A binder for this site on a bacterial cupin type-2 domain-containing protein has to satisfy several kinds of chemistry at once. Acidic side chains sit next to isoleucines in helical segments, while the loops offer a tyrosine, an arginine and backbone groups that can accept or donate hydrogen bonds. The problem is to cover the nonpolar surface without leaving the charged and polar groups short of partners.

Target sequence: MYITDINKDIMCKTASGNSIYWMITSEIGAKNFELRYIEIPLNGKSSYGSHPHEHEVFIIKGKGKIKGKDYEKELNPLNAIFVPGGEEHQWINEGNEPFGFVCVVPRGAESESKPPCGEG

The starting binder is an antibody Fv: VH: EVQLQESGPGLVKPGGSLSLSCAASGFTFSKFHMSWVRQTPERGLEWVAYILYNGYPFYAPSTVKGRFTVSRDNAKNTLYLQMNSLTSEDTAVYYCAATRIQRRPSIDYWGQGTLVTVSS VL: DIQMTQSPASLSASVGDRVTITCRASENIYKFLAWYQQKPGKSPKLLVYNAKYLEEGVPSRFSGSGSGTDFSLTISSLQPEDFATYYCQHRFNPELTFGSGTKLEIK

The predicted pose of the binder on its target:
């Protein structure tokens, strides 16, 4: 059994200015999924794009939206979102506090990530 | 400038014990996973132990068999390896090594290595 | 456990040659592979991480490629300082495994 916590020492800033915490990864023997916590700051947004891996997302705090090719949907705490592999998407902070969510991705998704840290 | 300096070079008899330490400087130690890697001409590079930034350890199962303990002191920027019940097969150059948390799974920095000799 | 098969074990080449070294994993490690250079009497030095990204300060004549189980390191035009032993390594699981090495020697 492995327990960890959000810690500024493991926080990594993306090129878009967002914070990623890779909490549970293959480094500890997680074979199927990896779990990260993401915060998008005030007036912030993720990059717009797509990738082969899927997302399973649960909103923890703040207010935001997900923007796709033909849609925009408002997101609030306790919402759950599935984004299929290959679907274009962007996460946007629409509130007055950090927009924070848990994101689960398949094993190996972070190997497609570009430096400085796992944006995607 | 990043520096990793191993200490505790030694000659020890079979069945004996030896402690290694590694002093780190030039980077934020608490943001790195640390490892011990050893080398012989016959076996090349072999992973011995790996310890996450938060102190969670992993061991090479065929190499250590409960004989080795890795630890770290983030306040002192120091990595440790306690080696017990040593045999001649443990004779090697031992490297201290550091990995950035978000650049998995590579070793970004290596020490100069320290020779451990197990011989009667 | 993931086994790493590195080929060739040794290679003789001349300055200016293009050389390619290969590494095969026994199971899918995605792109979780690194390449190291080690000169005699020195510690290893990281060249490539995540299969294809060059570490800072590594000359552009080095390149890495591959994913899944098959990976390669290419040196496009060999220089005198490139004669060394090269290792691949994965850490996709908690275990770290190195290939057996490729010794690159001057012809």
């Amino acid at each position: 059994m492995y327990i960890t916590d959000i810690n500024k020492d493991i926080m990594c800033k993306t090129a878009s200015g967002n914070s990623i915490y890779w909490m549970i990864t293959s480094e500890i023997g997680a074979k199927n999924f990896e779990l990260r916590y993401i915060e998008i700051p005030l007036n912030g947004k993720s990059s717009y794009g797509s990738h082969p891996h899927e997302h399973e997302v649960f909103i923890i705090k703040g207010k935001g939206k997900i923007k796709g090719k033909d849609y925009e949907k408002e997101l609030n705490p306790l919402n759950a979102i599935f984004v299929p592999g290959g679907e274009e998407h962007q996460w946007i902070n629409e509130g007055n506090e950090p927009f924070g969510f848990v994101c689960v991705v398949p094993r190996g998704a972070e190997s497609e990530s570009k430096p400085p840290c796992g944006e995607g | 400038e990043v520096q990793l300096q191993e200490s505790g070079p030694g000659l020890v008899k079979p069945g004996g014990s030896l402690s290694l330490s590694c002093a780190a400087s030039g980077f934020t130690f608490s943001k790195f996973h640390m490892s011990w890697v050893r080398q012989t001409p016959e076996r090349g590079l072999e992973w011995v132990a790996y310890i996450l930034y938060n102190g969670y350890p992993f061991y090479a199962p065929s190499t250590v068999k409960g004989r080795f303990t890795v630890s770290r002191d983030n306040a002192k920027n120091t990595l440790y390896l306690q080696m017990n019940s040593l045999t001649s097969e443990d004779t090697a150059v031992y490297y201290c090594a550091a990995t950035r948390i978000q650049r998995r799974p590579s070793i970004d920095y290596w020490g100069q290595g320290t020779l451990v000799t197990v011989s009667s | 456990d993931i086994q790493m098969t590195q080929s060739p074990a040794s290679l003789s080449a001349s300055v200016g040659d293009r050389v390619t070294i290969t590494c095969r994993a026994s199971e899918n490690i995605y792109k979780f592979l690194a390449w190291y250079q080690q000169k005699p009497g020195k510690s290893p030095k990281l060249l490539v991480y995540n299969a294809k990204y060059l570490e800072e300060g590594v000359p552009s004549r080095f390149s890495g490629s591959g994913s899944g189980t098959d990976f390669s390191l290419t040196i496009s035009s060999l220089q005198p300082e490139d004669f060394a032993t090269y290792y691949c390594q994965h850490r996709f699981n908690p275990e770290l495994t190195f290939g057996s090495g490729t010794k690159l020697e001057i012809k």

Heavy- and light-chain residues carry the prefixes H: and L:, target residues have no prefix, and numbering runs sequentially along each chain. All structures and binding effects described here are computed, and none is measured.

In the starting model, CDR-H1 meets D9, CDR-H2 covers Y2, T4, I10 and I28, and CDR-H3 reaches I10, C12 and E110, among others. The light chain contacts S26, E27 and G29, along with parts of the stretch from R107 to P115.

The first design, H:N54F, scores far below the starting antibody. H:N54 in CDR-H2 hydrogen-bonds to Y2, a bond that a phenylalanine side chain cannot make. The ring cannot be placed reliably in the model, so its contacts are unknown. The missing bond, the added bulk or both may be responsible, and the asparagine stays.

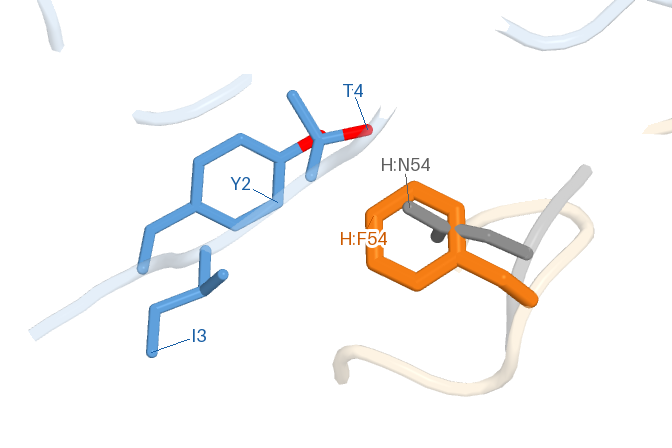
H:N54F is shown with the old side chain in gray, the new one in orange and target residues Y2, I3 and T4 in blue. In every panel, a dashed line is a polar contact in that particular model; the text goes by what most predictions agree on, which may be fewer bonds.

L:F92N, in CDR-L3, is predicted to be neutral. The phenylalanine lies against R107 and hydrogen-bonds to S26 through its backbone, whereas the asparagine hydrogen-bonds to R107. Arginine offers both a surface for packing and polar donors, and the two arrangements appear to be worth about the same. The starting antibody remains the running best.

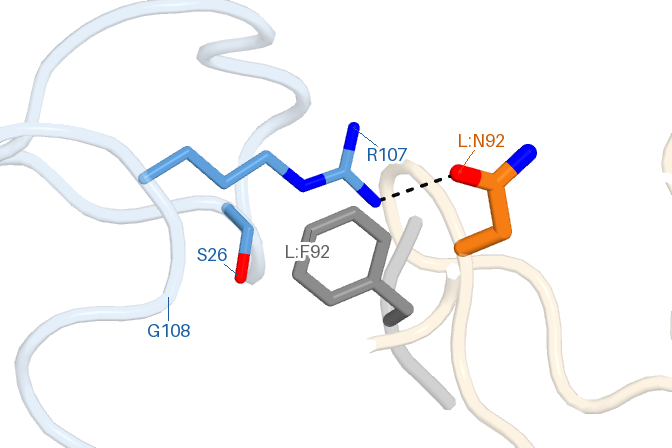
L:F92N is shown with target residues S26, R107 and G108.

With L:K31N, computed binding goes up. The lysine in CDR-L1 only grazes S111, while the asparagine rests against that residue and hydrogen-bonds to its backbone. A short amide probably suits a nearby backbone group better than a long, flexible, charged chain does. This design becomes the running best.

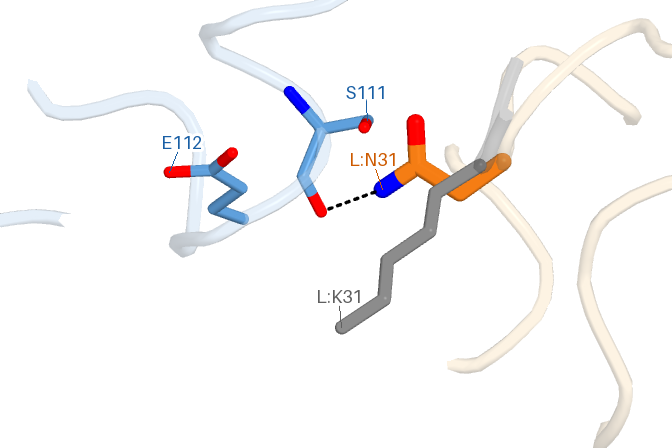
L:K31N appears beside target residues S111 and E112.

The combination H:F58K+L:F92G+L:N93G is favored by the calculation. In CDR-H2, the packing of H:F58 against I28 gives way to a lysine that only brushes E27 and I28. In CDR-L3, the packing and hydrogen bond to R107 and the backbone bond to S26 are replaced by faint contacts. Elsewhere, however, H:Y56 now reaches I28 and H:R104 meets T25. The flexible glycines may let neighboring loops settle more closely, but no single mutation can be credited. All three are carried forward.

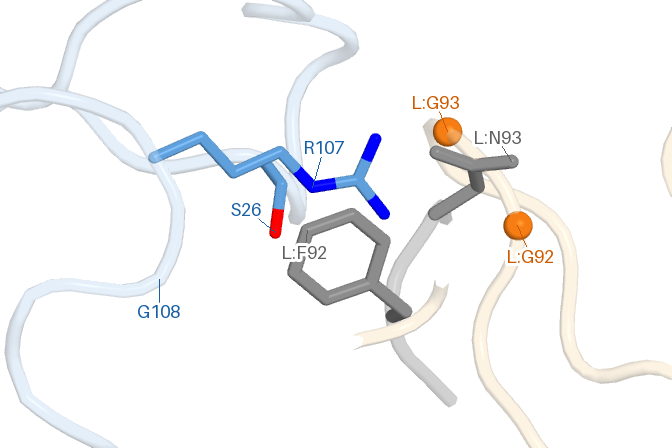
L:F92G+L:N93G is shown with target residues S26, R107 and G108.

L:Y30Q is predicted to bind worse than the running best. This CDR-L1 tyrosine lies across R107 and G108 and hydrogen-bonds to the R107 backbone, while glutamine makes only glancing contact there and at S111. In addition, H:R104 loses T25 and a salt bridge to E34, and L:Y49 loses P115. A flat ring is well suited to covering backbone next to a glycine, and it may also help position the rest of the interface. The tyrosine is retained.

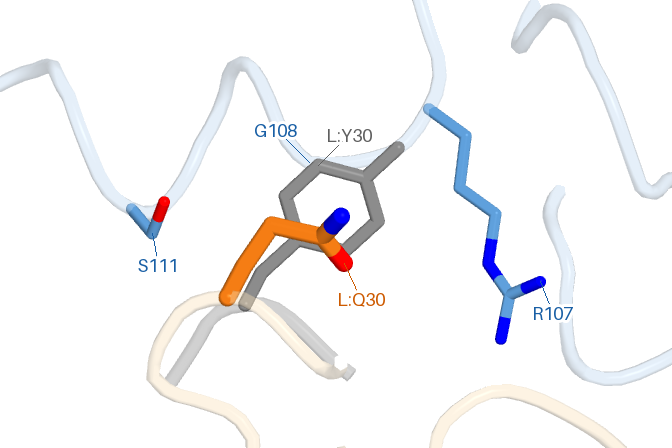
L:Y30Q is drawn with target residues R107, G108 and S111.

H:P105L, in CDR-H3, scores above the running best. The proline has no lasting contact with the target, whereas leucine packs against E27. Around it, H:Y50 gains a hydrogen bond to the E27 backbone, H:L52 meets E27 and H:K58 settles against I28. The bond from H:H33 to E27 is lost, as are the contacts of L:F32 with G108 and L:Y49 with P115. Glutamate has a nonpolar stem beneath its charge, and closer packing around E27 plausibly outweighs these losses. The leucine is kept.

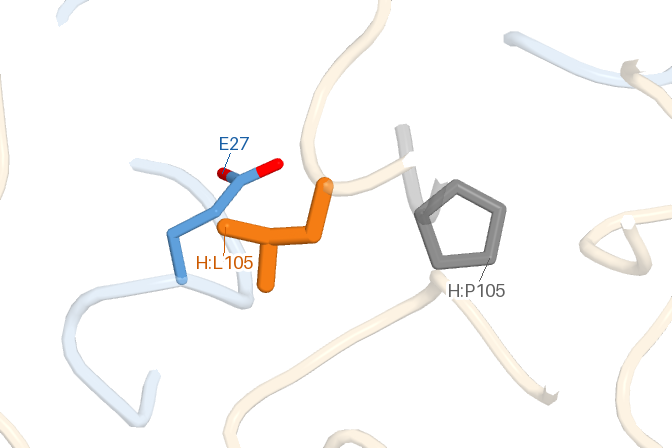
H:P105L is shown next to target residue E27.

Computed binding goes down with H:Y56N. The CDR-H2 tyrosine spans Y2 and I28, while asparagine keeps only Y2. The smaller, more polar side chain seems unable to bridge these two nonpolar surfaces, and the mutation is dropped.

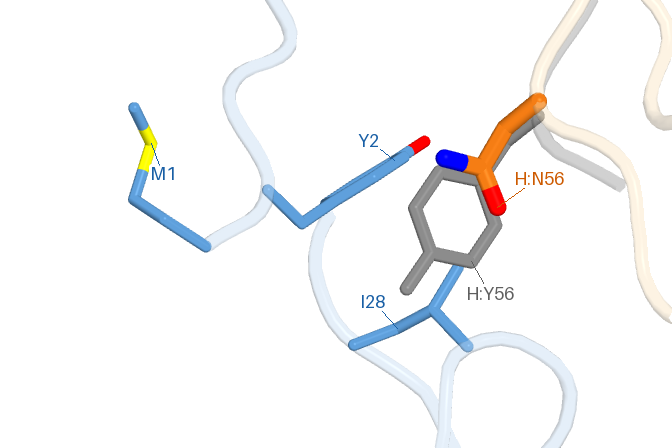
H:Y56N appears with target residues M1, Y2 and I28.

L:G93M leaves computed binding essentially unchanged. In the running best, this glycine makes a backbone hydrogen bond to R107, and methionine replaces it with packing against the same residue. The exchange appears even, so the glycine stays.

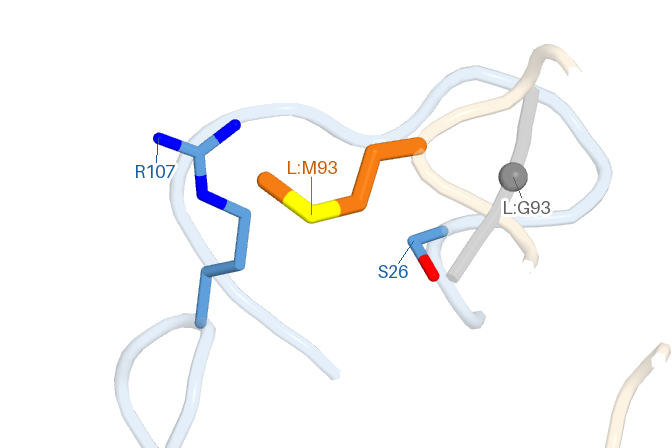
L:G93M is drawn with target residues S26 and R107.

H:L105R+L:R91A+L:G92F is predicted to be deleterious. H:R105 still lies against E27, but L:A91 cannot replace the salt bridge that L:R91 makes with E110 in the running best. L:F92 keeps a backbone bond to S26 and trades the one to R107 for packing. Although L:F32 gains G108 and S111, packing is lost between H:L52 and E27, H:R104 and E110, and L:Y30 and R107. Poorer engagement of E110 is a plausible cause, though the three mutations cannot be separated. None is kept.

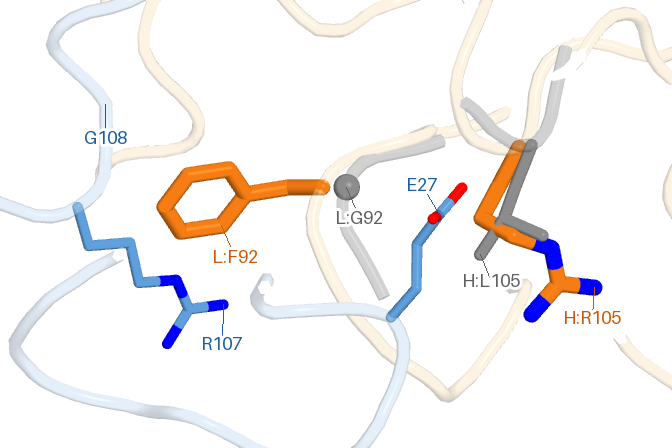
H:L105R+L:G92F is shown with target residues E27, R107 and G108.

H:I101V is predicted to bind better. Both side chains pack against I10 from CDR-H3, so the local contact does not explain the difference. The gains lie elsewhere: H:Y53 reaches N7, H:Q102 hydrogen-bonds to the M11 backbone, and L:Y49 regains P115. Removing one carbon while keeping a branched, nonpolar shape may allow a closer fit. The valine joins the running best.

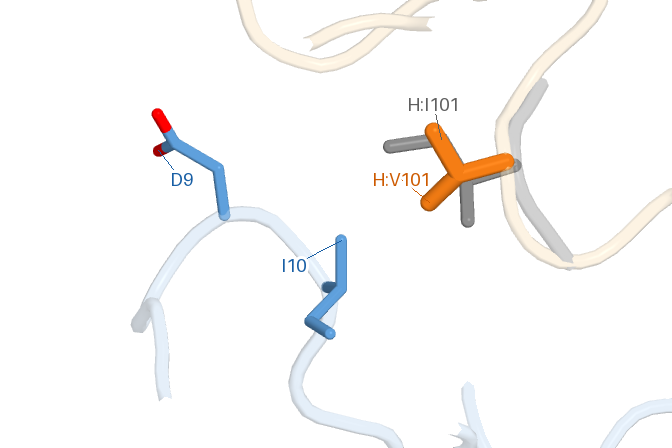
H:I101V appears beside target residues D9 and I10.

The calculation strongly disfavors H:L52I+H:Y53I+L:Y53P. In CDR-H2, H:I52 contacts Y2 where the leucine contacts E27, and H:I53 keeps I10 but lacks the tyrosine's hydrogen bond to T4 and its packing against N7. In CDR-L2, proline gives up the contact of L:Y53 with P115. L:Y49 also leaves P115 and H:Q102 loses its M11 bond, while L:F32 gains G108. Removing two contacting tyrosines is a likely cost, and proline may also distort its loop, but each mutation's share is unknown. The running best is unchanged.

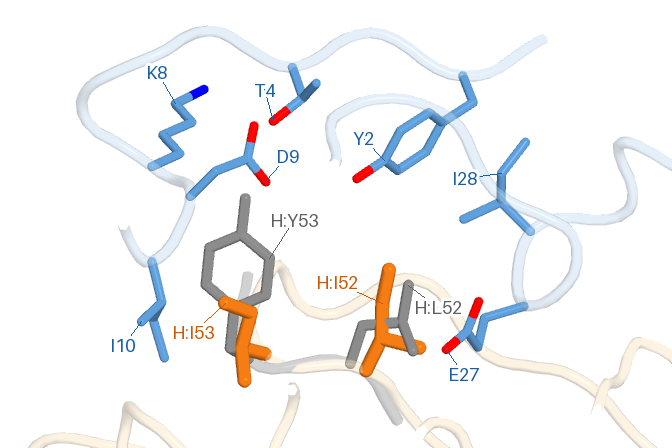
H:L52I+H:Y53I is shown among target residues Y2, T4, K8, D9, I10, E27 and I28.

L:F32Y scores level with the running best. The CDR-L1 phenylalanine only skims R107, G108, E110 and S111, and tyrosine sits just as loosely near E34, G108, E110 and S111. The added hydroxyl finds no hydrogen-bond partner on the target, which may be why it changes so little. It is not adopted.

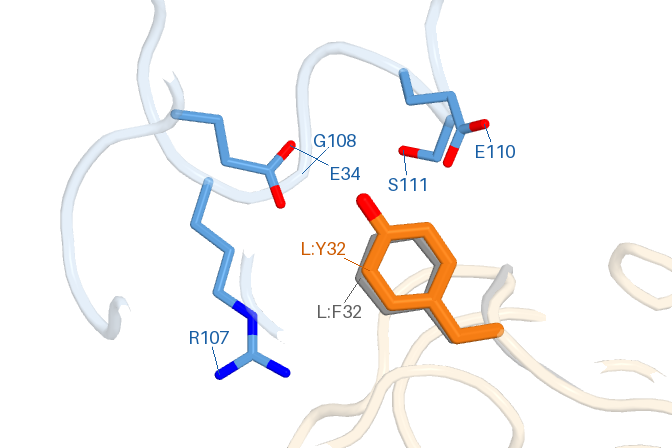
L:F32Y is drawn with target residues E34, R107, G108, E110 and S111.

H:R100N is predicted to be neutral. Neither residue at this CDR-H3 position holds a contact with the target, and the one gain, L:F32 against S111, makes no evident difference. The positive charge seems dispensable here, but the running best stays as it is.

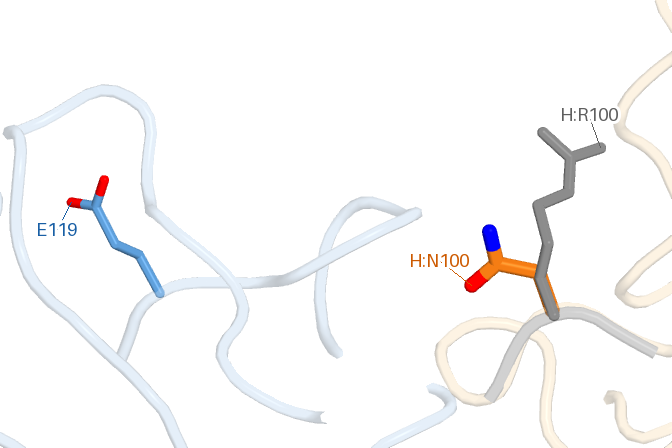
H:R100N is shown with target residue E119.

With H:S30D+H:L105K+L:Y53R, computed binding goes down sharply. H:S30 in CDR-H1 hydrogen-bonds to D9, while aspartate loses that bond and only grazes I10, perhaps because the two carboxylates repel. H:K105 trades the leucine's packing for a salt bridge to E27 and a hydrogen bond to S26, and L:R53 still rests on P115. Meanwhile H:K31 leaves D9, H:L52 shifts from E27 to I28, and H:Y53 exchanges its T4 bond for contacts with K8. The new polar contacts apparently do not make up for the disruption, although no one mutation can be blamed. All three are discarded.

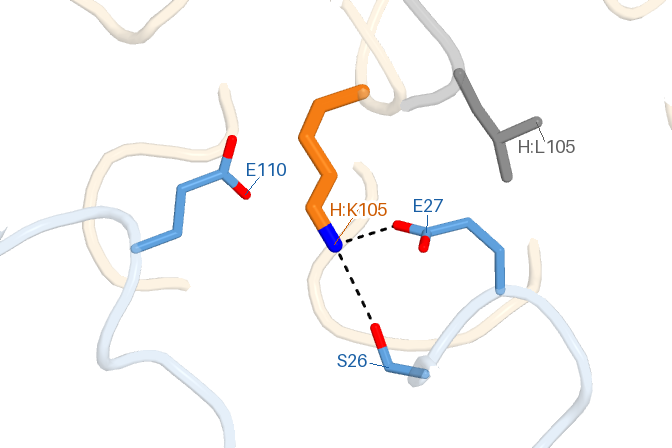
H:L105K appears with target residues S26, E27 and E110.

H:R100N+H:D108E+L:F32T scores above the running best. Neither CDR-H3 position has a persistent target contact before or after, and L:T32 retains only a light touch on S111. Nearby, L:N31 gains a hydrogen bond from its backbone to S111, and L:N50 packs against the same serine. H:Q102 moves its bond from the backbone of M11 to that of I10, while L:Y53 loses P115 and L:G92 loses its bond to S26. The smaller threonine may give its neighbors room to approach S111. H:R100N alone is neutral in the calculation, which points to the other two mutations or to a joint effect. All three are kept.

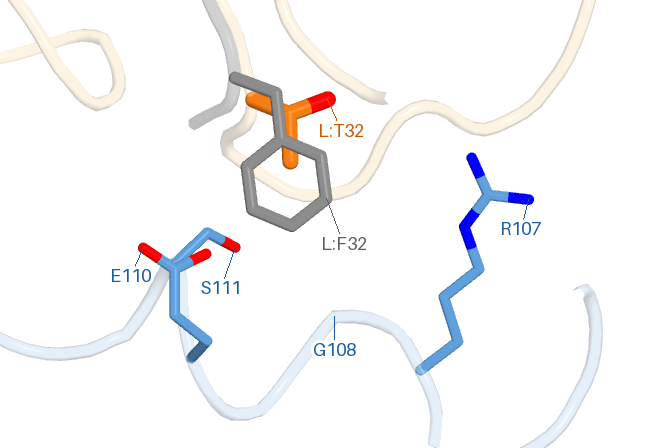
L:F32T is shown with target residues R107, G108, E110 and S111.

This design is the best overall. It carries H:F58K+H:R100N+H:I101V+H:P105L+H:D108E and L:K31N+L:F32T+L:F92G+L:N93G. It is predicted to bind far better than the starting antibody, and its interface is modelled with confidence.

Final sequence: VH: EVQLQESGPGLVKPGGSLSLSCAASGFTFSKFHMSWVRQTPERGLEWVAYILYNGYPKYAPSTVKGRFTVSRDNAKNTLYLQMNSLTSEDTAVYYCAATNVQRRLSIEYWGQGTLVTVSS VL: DIQMTQSPASLSASVGDRVTITCRASENIYNTLAWYQQKPGKSPKLLVYNAKYLEEGVPSRFSGSGSGTDFSLTISSLQPEDFATYYCQHRGGPELTFGSGTKLEIK

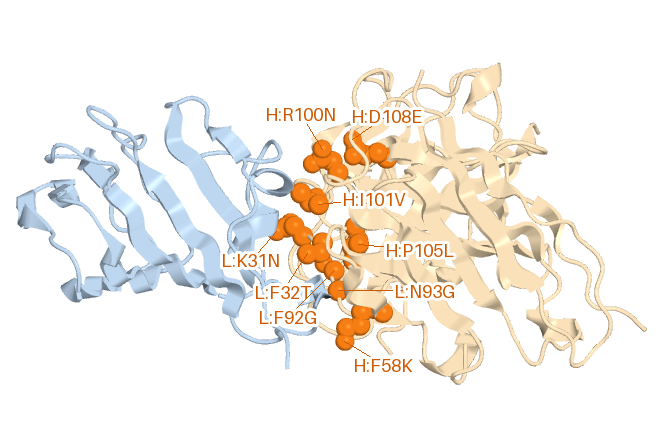
The whole final complex is shown with the target in pale blue, the binder in pale orange and the side chains that differ from the start as orange spheres.

Against this target, the predictions favor tyrosines that each span several residues: H:Y56 across Y2 and I28, L:Y30 over R107 and G108, and, on less direct evidence, H:Y53 at T4, N7 and I10. They favor short polar side chains where a hydrogen-bond partner is close, namely H:N54 at Y2, L:N31 at S111 and probably H:S30 at D9. In CDR-H3 they favor aliphatic residues of suitable size, valine at H:101 against I10 and leucine at H:105 against E27. The salt bridges of the final model come from arginines, with H:R104 pairing with E27 and E34, and L:R91 with E110. Large side chains appear unnecessary at L:32, L:92 and L:93.

The predictions argue against replacing H:Y56 or L:Y30 with a smaller amide, and against putting a bulky ring at H:54. With less certainty, because these changes appear only in combinations, they also disfavor an acid facing D9, the removal of L:R91, isoleucines at H:52 and H:53, proline or arginine at L:53, and a positive charge in place of H:L105, even when it pairs with E27.